User: How does an antibody grip a surface where hydrophobic patches on strands lie among acidic and basic side chains? The target is human lymphocyte antigen 86.

Target: GGGGKAWPTHVVCSDSGLEVLYQSCDPLQDFGFSVEKCSKQLKSNINIRFGIILREDIKELFLDLALMSQGSSVLNFSYPICEAALPKFSFCGRRKGEQIYYAGPVNNPEFTIPQGEYQVLLELYTEKRSTVACANATIMCS

Starting Fv: VH: QVQLVQSGAEVKKPGASVKVSCKAFGYNFFLAFLHWVRQAPGQGLEWVGWIKPQSGITRYAQKFQGRVTMTRDTSISTAYMELSRLRSDDTAVYYCARELEAGPNALGSWGQGTMVTVSS VL: DIQMTQSPSSVSASVGDRVTIACQASQYIDGRLNWYQQRPGKAPQLLIYAASYLQSGVPSRFSGSGSGTDFTLTINSLQPEDFATYYCQQFDDTQWTFGGGTKLEIK

Folding the sequences together gives this model.
Amino acid sequence: GGGGKAWPTHVVCSDSGLEVLYQSCDPLQDFGFSVEKCSKQLKSNINIRFGIILREDIKELFLDLALMSQGSSVLNFSYPICEAALPKFSFCGRRKGEQIYYAGPVNNPEFTIPQGEYQVLLELYTEKRSTVACANATIMCS
Amino acid sequence: QVQLVQSGAEVKKPGASVKVSCKAFGYNFFLAFLHWVRQAPGQGLEWVGWIKPQSGITRYAQKFQGRVTMTRDTSISTAYMELSRLRSDDTAVYYCARELEAGPNALGSWGQGTMVTVSS
Amino acid sequence: DIQMTQSPSSVSASVGDRVTIACQASQYIDGRLNWYQQRPGKAPQLLIYAASYLQSGVPSRFSGSGSGTDFTLTINSLQPEDFATYYCQQFDDTQWTFGGGTKLEIK
Repeated sequence: GGGGKAWPTHVVCSDSGLEVLYQSCDPLQDFGFSVEKCSKQLKSNINIRFGIILREDIKELFLDLALMSQGSSVLNFSYPICEAALPKFSFCGRRKGEQIYYAGPVNNPEFTIPQGEYQVLLELYTEKRSTVACANATIMCS
Repeated sequence: QVQLVQSGAEVKKPGASVKVSCKAFGYNFFLAFLHWVRQAPGQGLEWVGWIKPQSGITRYAQKFQGRVTMTRDTSISTAYMELSRLRSDDTAVYYCARELEAGPNALGSWGQGTMVTVSS
Repeated sequence: DIQMTQSPSSVSASVGDRVTIACQASQYIDGRLNWYQQRPGKAPQLLIYAASYLQSGVPSRFSGSGSGTDFTLTINSLQPEDFATYYCQQFDDTQWTFGGGTKLEIK
């Protein structure tokens, strides 16, 4: 099991004036995440990869994301990733013990990341309030 | 410092409703799930439900489904629990409690409690 | 609903003793279990989350272990301030449930 310590910090981006780090905040597991291209000038519909093992069935799945700057919330976003009738992603409806692996675009707008330090808090959770993935991320843009 | 400050004690008759408030200080109210937990005199803890202030999504303990409504007003960082059709066995201290902001699904900060007494 | 059974319901022990409190879930819950301490007249306080992780500020004499259905809270060198009631609580289900509590009395 986990050793009672925080999970390791992972590097997503480390050059071109952009440093992005993340750490799982789920005490039960770590997870993998990467972006195809690191750029302060973020294109729309960037491609990502992530992988995680499900510790429970997914019937409904919610994403909560908060972007923080200087201790204040700058952006709050809540989105139902998986809904009962028709799954929006191939991993919706998967069962406990299965692996989710996603490689593909996300629906983001084009924008340039302003200079500064940002914290991102992200949680995927089910209708049972069970955490599927949790991340604390730091973005440093110079 | 994180602080949850609840409304004062209430005395109600059976059949009435009660609405308890919980005002949050010292953290971003949006970011953490807020739960309600009650404790009858001399008894253990009983979960009532949670609300996520960011989305307004709620889940209630089955025992209270249909009688409890949890809401929030994000402009004043305040959560509310309303319990209707009160019975004498609803007499309890009602706590609001905040989950830790990221991760562990654990109740890290608690309000002082609100005594609700239901007597005929 | 997942039922959480705590044992013993009460325990008396001396300062310096090692005390173990058990909590059993009616079904497999992985490590989705928290421990709380409640001193008389006070709100509960989080001690351990996710079975084995100490909350910030909790003395190292407290530890939690277990997975699946059987969990324990251990106090390795009992102190007078540990006089309290201890509750386990599972978060594996839409219906969060607490154990019935264990009252720890210091001789």

Expert: It has to cover those patches while giving buried charges a partner. All structures and binding effects here come from computation rather than experiment. Numbering is sequential along each chain; binder residues carry VH or VL, and unprefixed residues are the target's.

User: What does VH Q54→W + VL R32→L do?

Expert: Predicted affinity decreases. VH Q54 hydrogen-bonds to the backbone of L65 and F77, which tryptophan probably cannot reproduce, while VL R32 rests on L28. The variant has no reliable pose, so the cause stays open.

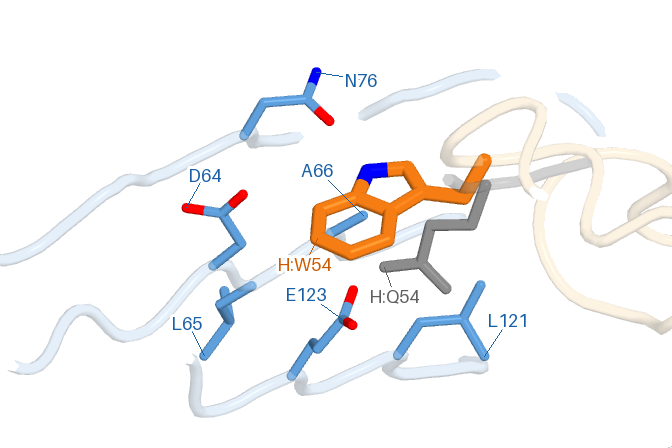
VH Q54→W near D64, L65 and N76, with the old binder overlaid on the new pose: old side chain gray, new orange, target blue. Only one of the repeated predictions is pictured each time, with dashes for its possible hydrogen bonds; a bond that most other predictions lack is treated as absent in the text.

User: And VH K52→N + VH Q54→T + VH P104→V + VL Y49→V?

Expert: This probably ranks lower. Neutral asparagine cannot keep the salt bridge from VH K52 to D64, and two residues lying against P27, VH P104 and VL Y49, change together. The new contacts are uncertain.

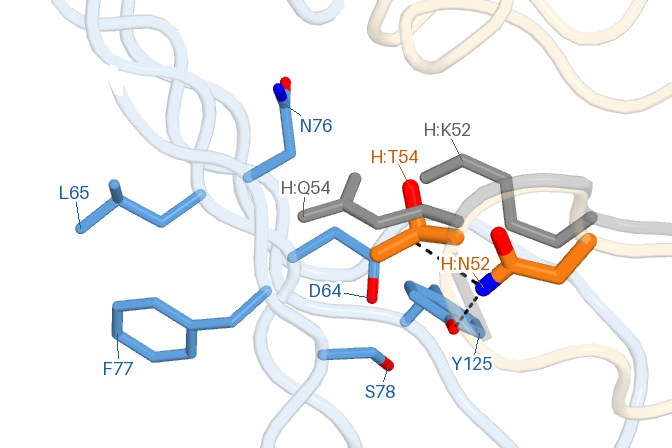
VH Q54→T and VH K52→N near D64, L65 and F77.

User: What about VH A102→F + VL T94→W?

Expert: Predicted affinity probably decreases. The small originals touch C25 and K128, respectively. Aromatic rings may crowd those spots, though their placement is unresolved.

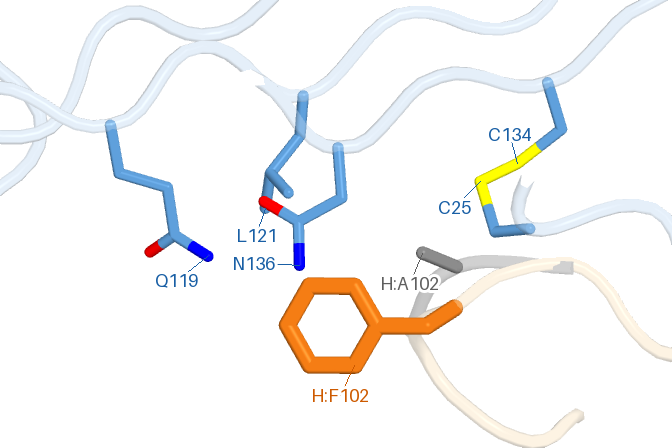
VH A102→F near C25, L121 and C134.

User: VH N28→D + VH G103→S?

Expert: It is predicted to bind worse. VH N28 only grazes the area around M68, and VH G103 that around T131. With no dependable new pose, these faint contacts do not explain the loss.

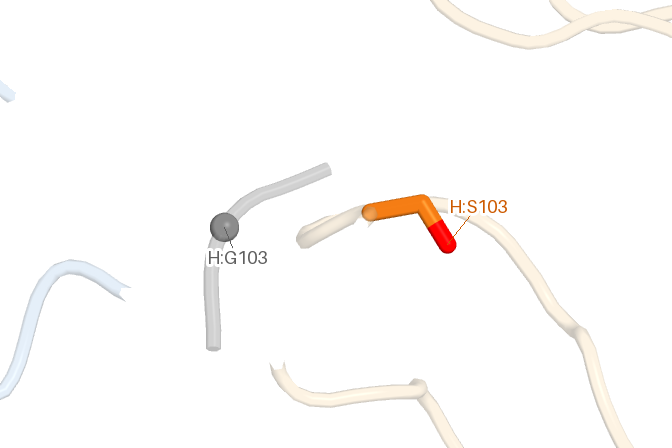
VH G103→S, with the old binder overlaid on the new pose and no target residue close enough to draw.

User: VH N28→T + VL G31→E?

Expert: Predicted affinity increases, making this the incumbent, the design that subsequent mutations build on. VL G31 merely brushes L28, whereas glutamate forms a salt bridge with R55. VH T28 has no steady contact, so the charge pair is the likelier cause, although VH F30 and VH L31 also gain packing.

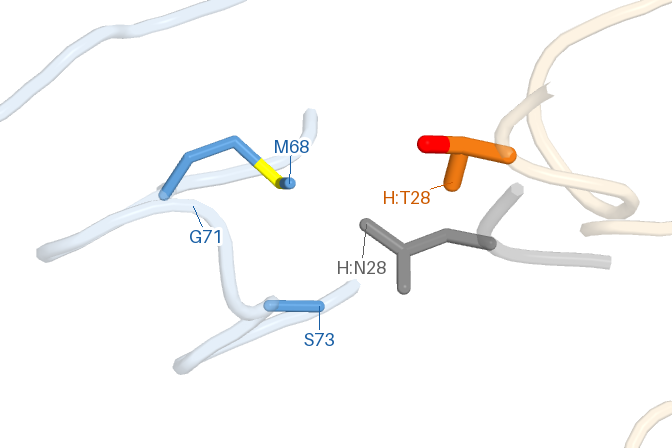
VH N28→T near M68, G71 and S73.

User: How does VH Q54→N + VH I57→R + VH N105→Q + VL T94→I fare?

Expert: It ranks far lower. In the incumbent, VH Q54 and VH N105 hydrogen-bond to the backbone of L65 and R129, VH I57 covers F62, and VL T94 meets E127 and K128. Changing amide reach could break those bonds, but no trustworthy pose confirms it.

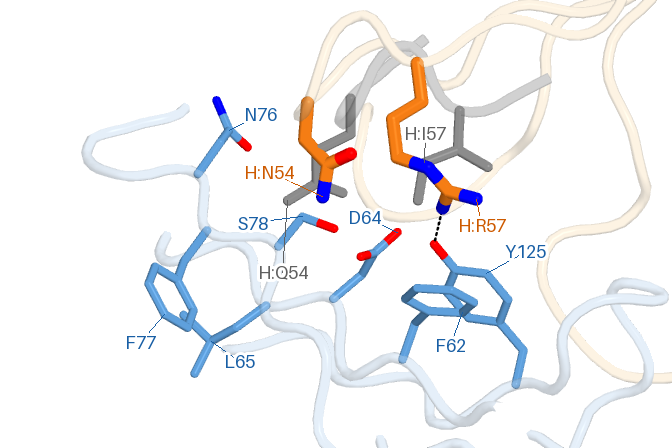
VH Q54→N and VH I57→R near F62, L65 and Y125.

User: VH F30→T + VH A32→Y + VH I57→R + VH P104→V?

Expert: This ranks far higher and becomes the incumbent. VH R57 keeps the F62 packing and adds a hydrogen bond to Y125, as suits a long side chain with a polar tip. VH V104 sits against P27, which proline only skims in the previous incumbent. VH T30 gives up most of phenylalanine's contacts, and VH Y32 has no steady partner. No mutation earns sole credit.

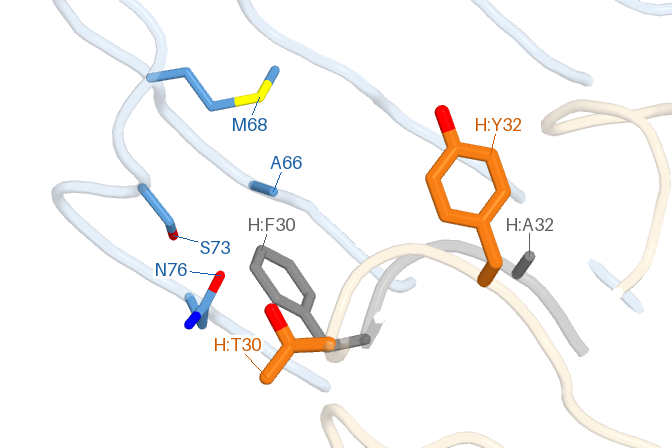
VH F30→T and VH A32→Y near A66, S73 and N76.

User: VH L31→Y + VH W50→D + VL R32→S + VL W96→E?

Expert: Predicted affinity decreases sharply. Both tryptophans lie against R129, VH L31 covers M68 and L121, and VL R32 hydrogen-bonds to S130 and the R55 backbone. The new arrangement is unclear, but acids may be poor substitutes for aromatic surfaces around R129.

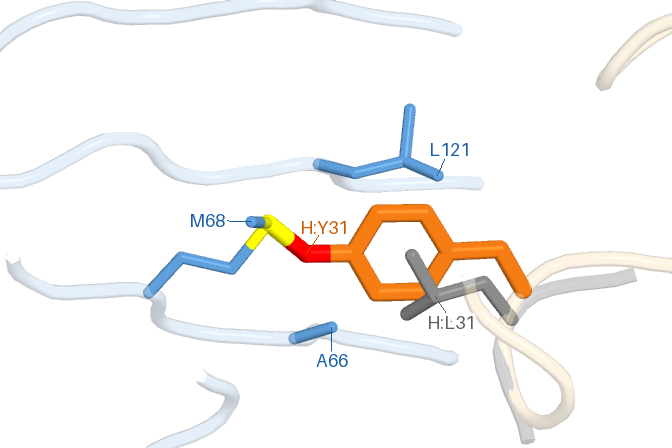
VH L31→Y near A66, M68 and L121.

User: What happens with VH L31→I + VH Q54→N + VH A102→V + VL T94→I?

Expert: The set is predicted to strengthen binding and is carried forward. VH V102 trades alanine's L121 contact for E123 and C134, plausibly filling that space better. VH I31 keeps M68 but loses L121, VL I94 keeps K128, and the shorter VH N54 loses glutamine's hydrogen bonds. Of the earlier set containing VH N105→Q, everything else is now in the incumbent, casting suspicion on that mutation, though the backgrounds differ.

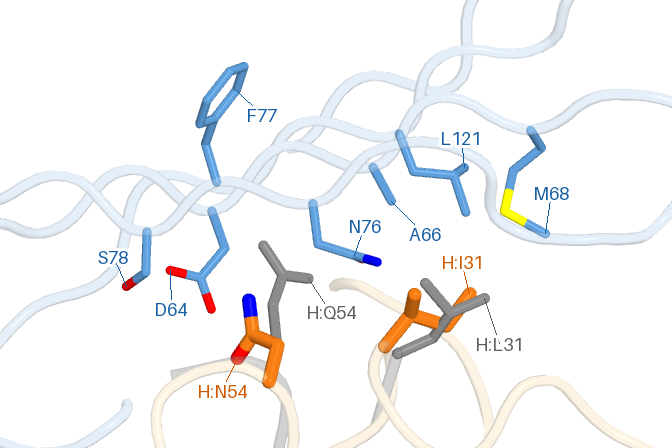
VH Q54→N and VH L31→I near M68, N76 and L121.

User: VH T28→L + VH E99→W + VH V102→W + VH N105→S?

Expert: It is predicted to bind far worse. VH W102 spreads across the strands, including D64 and L121, but VH W99 forfeits the R129 salt bridge and VH S105 the T131 hydrogen bond. VH L28 makes only glancing contact. The links from VH G103 to T131 and VL D30 to K96 also vanish. Extra bulk apparently cannot repay the lost polar pairings.

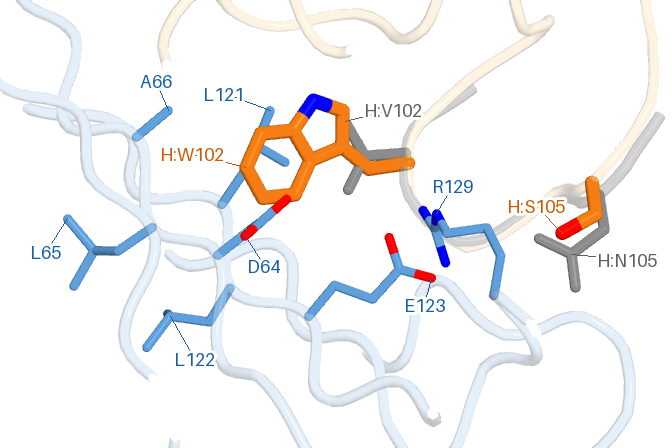
VH V102→W and VH N105→S near D64, L121, E123 and R129.

User: VH V102→I + VH V104→I + VH N105→P + VL E31→G?

Expert: This trial ranks lower. The isoleucines retain C134 and P27, but the E123 packing goes. Proline touches R129 instead of hydrogen-bonding to T131, and glycine surrenders the R55 salt bridge. VL Y49 and VL A50 also leave P27, so several losses may contribute.

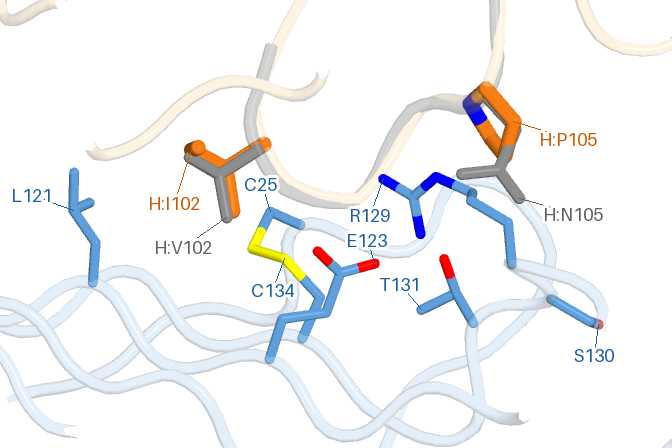
VH V102→I and VH N105→P near R129, T131 and C134.

User: And VH I31→L + VH N105→H + VL E31→L + VL D92→Y?

Expert: Predicted affinity decreases. VH H105 keeps T131 and adds hydrogen bonds to E123 and R129, VH L31 regains L121, and VL Y92 stays peripheral. However, VL L31 exchanges the R55 salt bridge for contact with L28, and packing on F62, E123 and Y125 is lost elsewhere. Those losses may outweigh the gains.

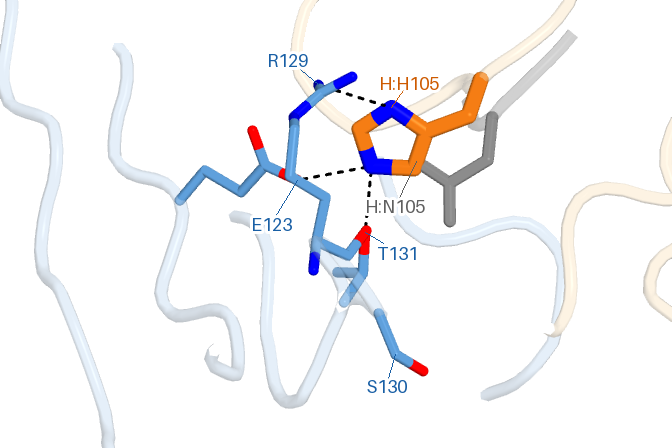
VH N105→H near E123, R129 and T131.

User: VH R57→M + VH V102→K?

Expert: The pair is predicted to weaken binding. Methionine still covers F62 but drops the hydrogen bonds to S78 and Y125. Lysine gains salt bridges with D64 and E123, perhaps too little to offset that loss and the cost of stripping water from its charge.

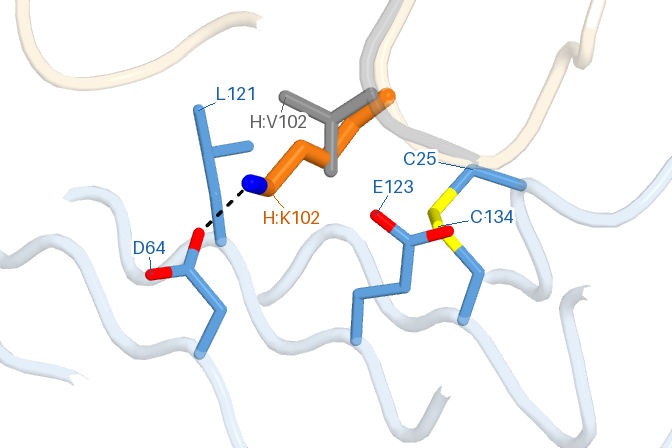
VH V102→K near D64, E123 and C134.

User: VH F33→Y + VH R57→L + VH V102→N + VL D30→E?

Expert: Predicted affinity decreases greatly. Leucine cannot supply arginine's hydrogen bonds. The other mutations may disturb VH F33 on Y125 and R129, VH V102 on C134, and the VL D30 salt bridge with K96, but the new pose is too uncertain to tell.

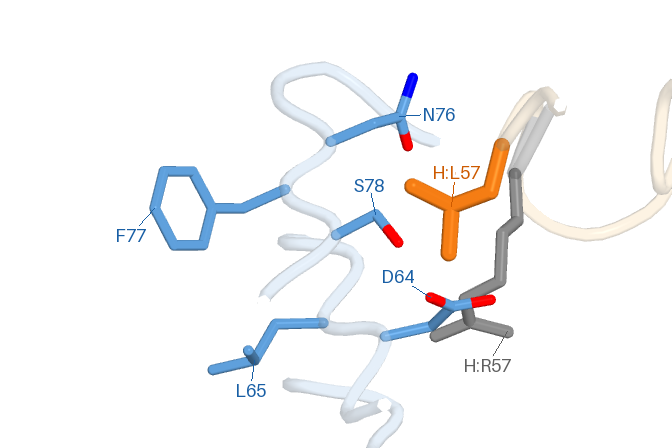
VH R57→L near D64, N76 and S78, with the old binder overlaid on the new pose.

User: VH F33→D + VH G103→N + VL R32→Y + VL I94→Q?

Expert: It ranks far lower. Aspartate removes the ring that meets Y125 and R129. The hydrogen bonds from VH G103 to T131 and VL R32 to the R55 backbone may suffer too, as may packing on K128, though the variant cannot be placed reliably.

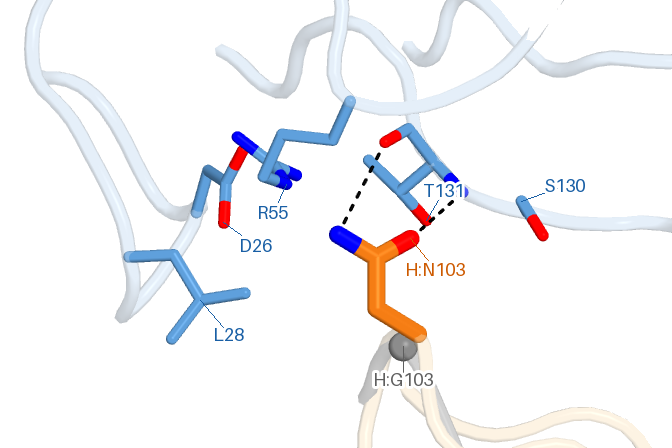
VH G103→N near D26, R55 and T131, with the old binder overlaid on the new pose.

User: Which design ranks highest overall?

Expert: The incumbent, with VH N28→T + VH F30→T + VH L31→I + VH A32→Y + VH Q54→N + VH I57→R + VH A102→V + VH P104→V + VL G31→E + VL T94→I. It is predicted to bind far better than the start, with a confidently modelled interface.

Its sequence: VH: QVQLVQSGAEVKKPGASVKVSCKAFGYTFTIYFLHWVRQAPGQGLEWVGWIKPNSGRTRYAQKFQGRVTMTRDTSISTAYMELSRLRSDDTAVYYCARELEVGVNALGSWGQGTMVTVSS VL: DIQMTQSPSSVSASVGDRVTIACQASQYIDERLNWYQQRPGKAPQLLIYAASYLQSGVPSRFSGSGSGTDFTLTINSLQPEDFATYYCQQFDDIQWTFGGGTKLEIK

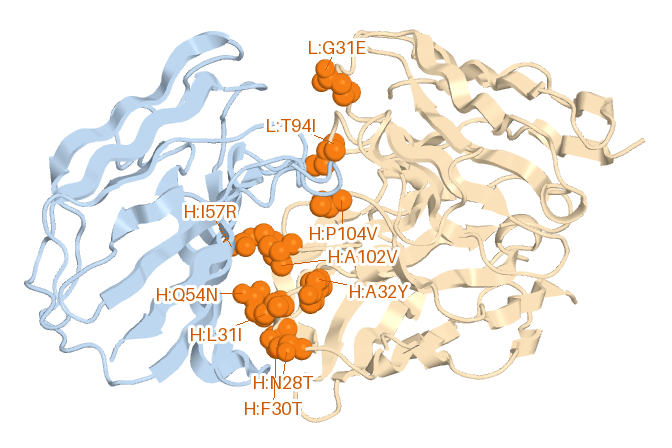
The final complex, target pale blue and binder pale orange, with side chains that differ from the start as orange spheres.

User: What does this target want from a binder?

Expert: The predictions favor matched charges: acids at VL 30, VL 31 and VH 99 facing K96, R55 and R129, and bases at VH 52 and VH 59 facing D64 and E60. They also favor aromatics at VH 33 and VH 50 around R129, arginine at VH 57 spanning F62 and Y125, and compact hydrophobic side chains at VH 31, VH 102 and VH 104 against M68, C134 and P27. VH G103 and VH N105 hydrogen-bond to T131.

Because mutations come in groups, each preference is an inference. Still, the predictions argue against large rings at VH 102, replacing VH N105 or VL R32, and trading established salt bridges for more packing.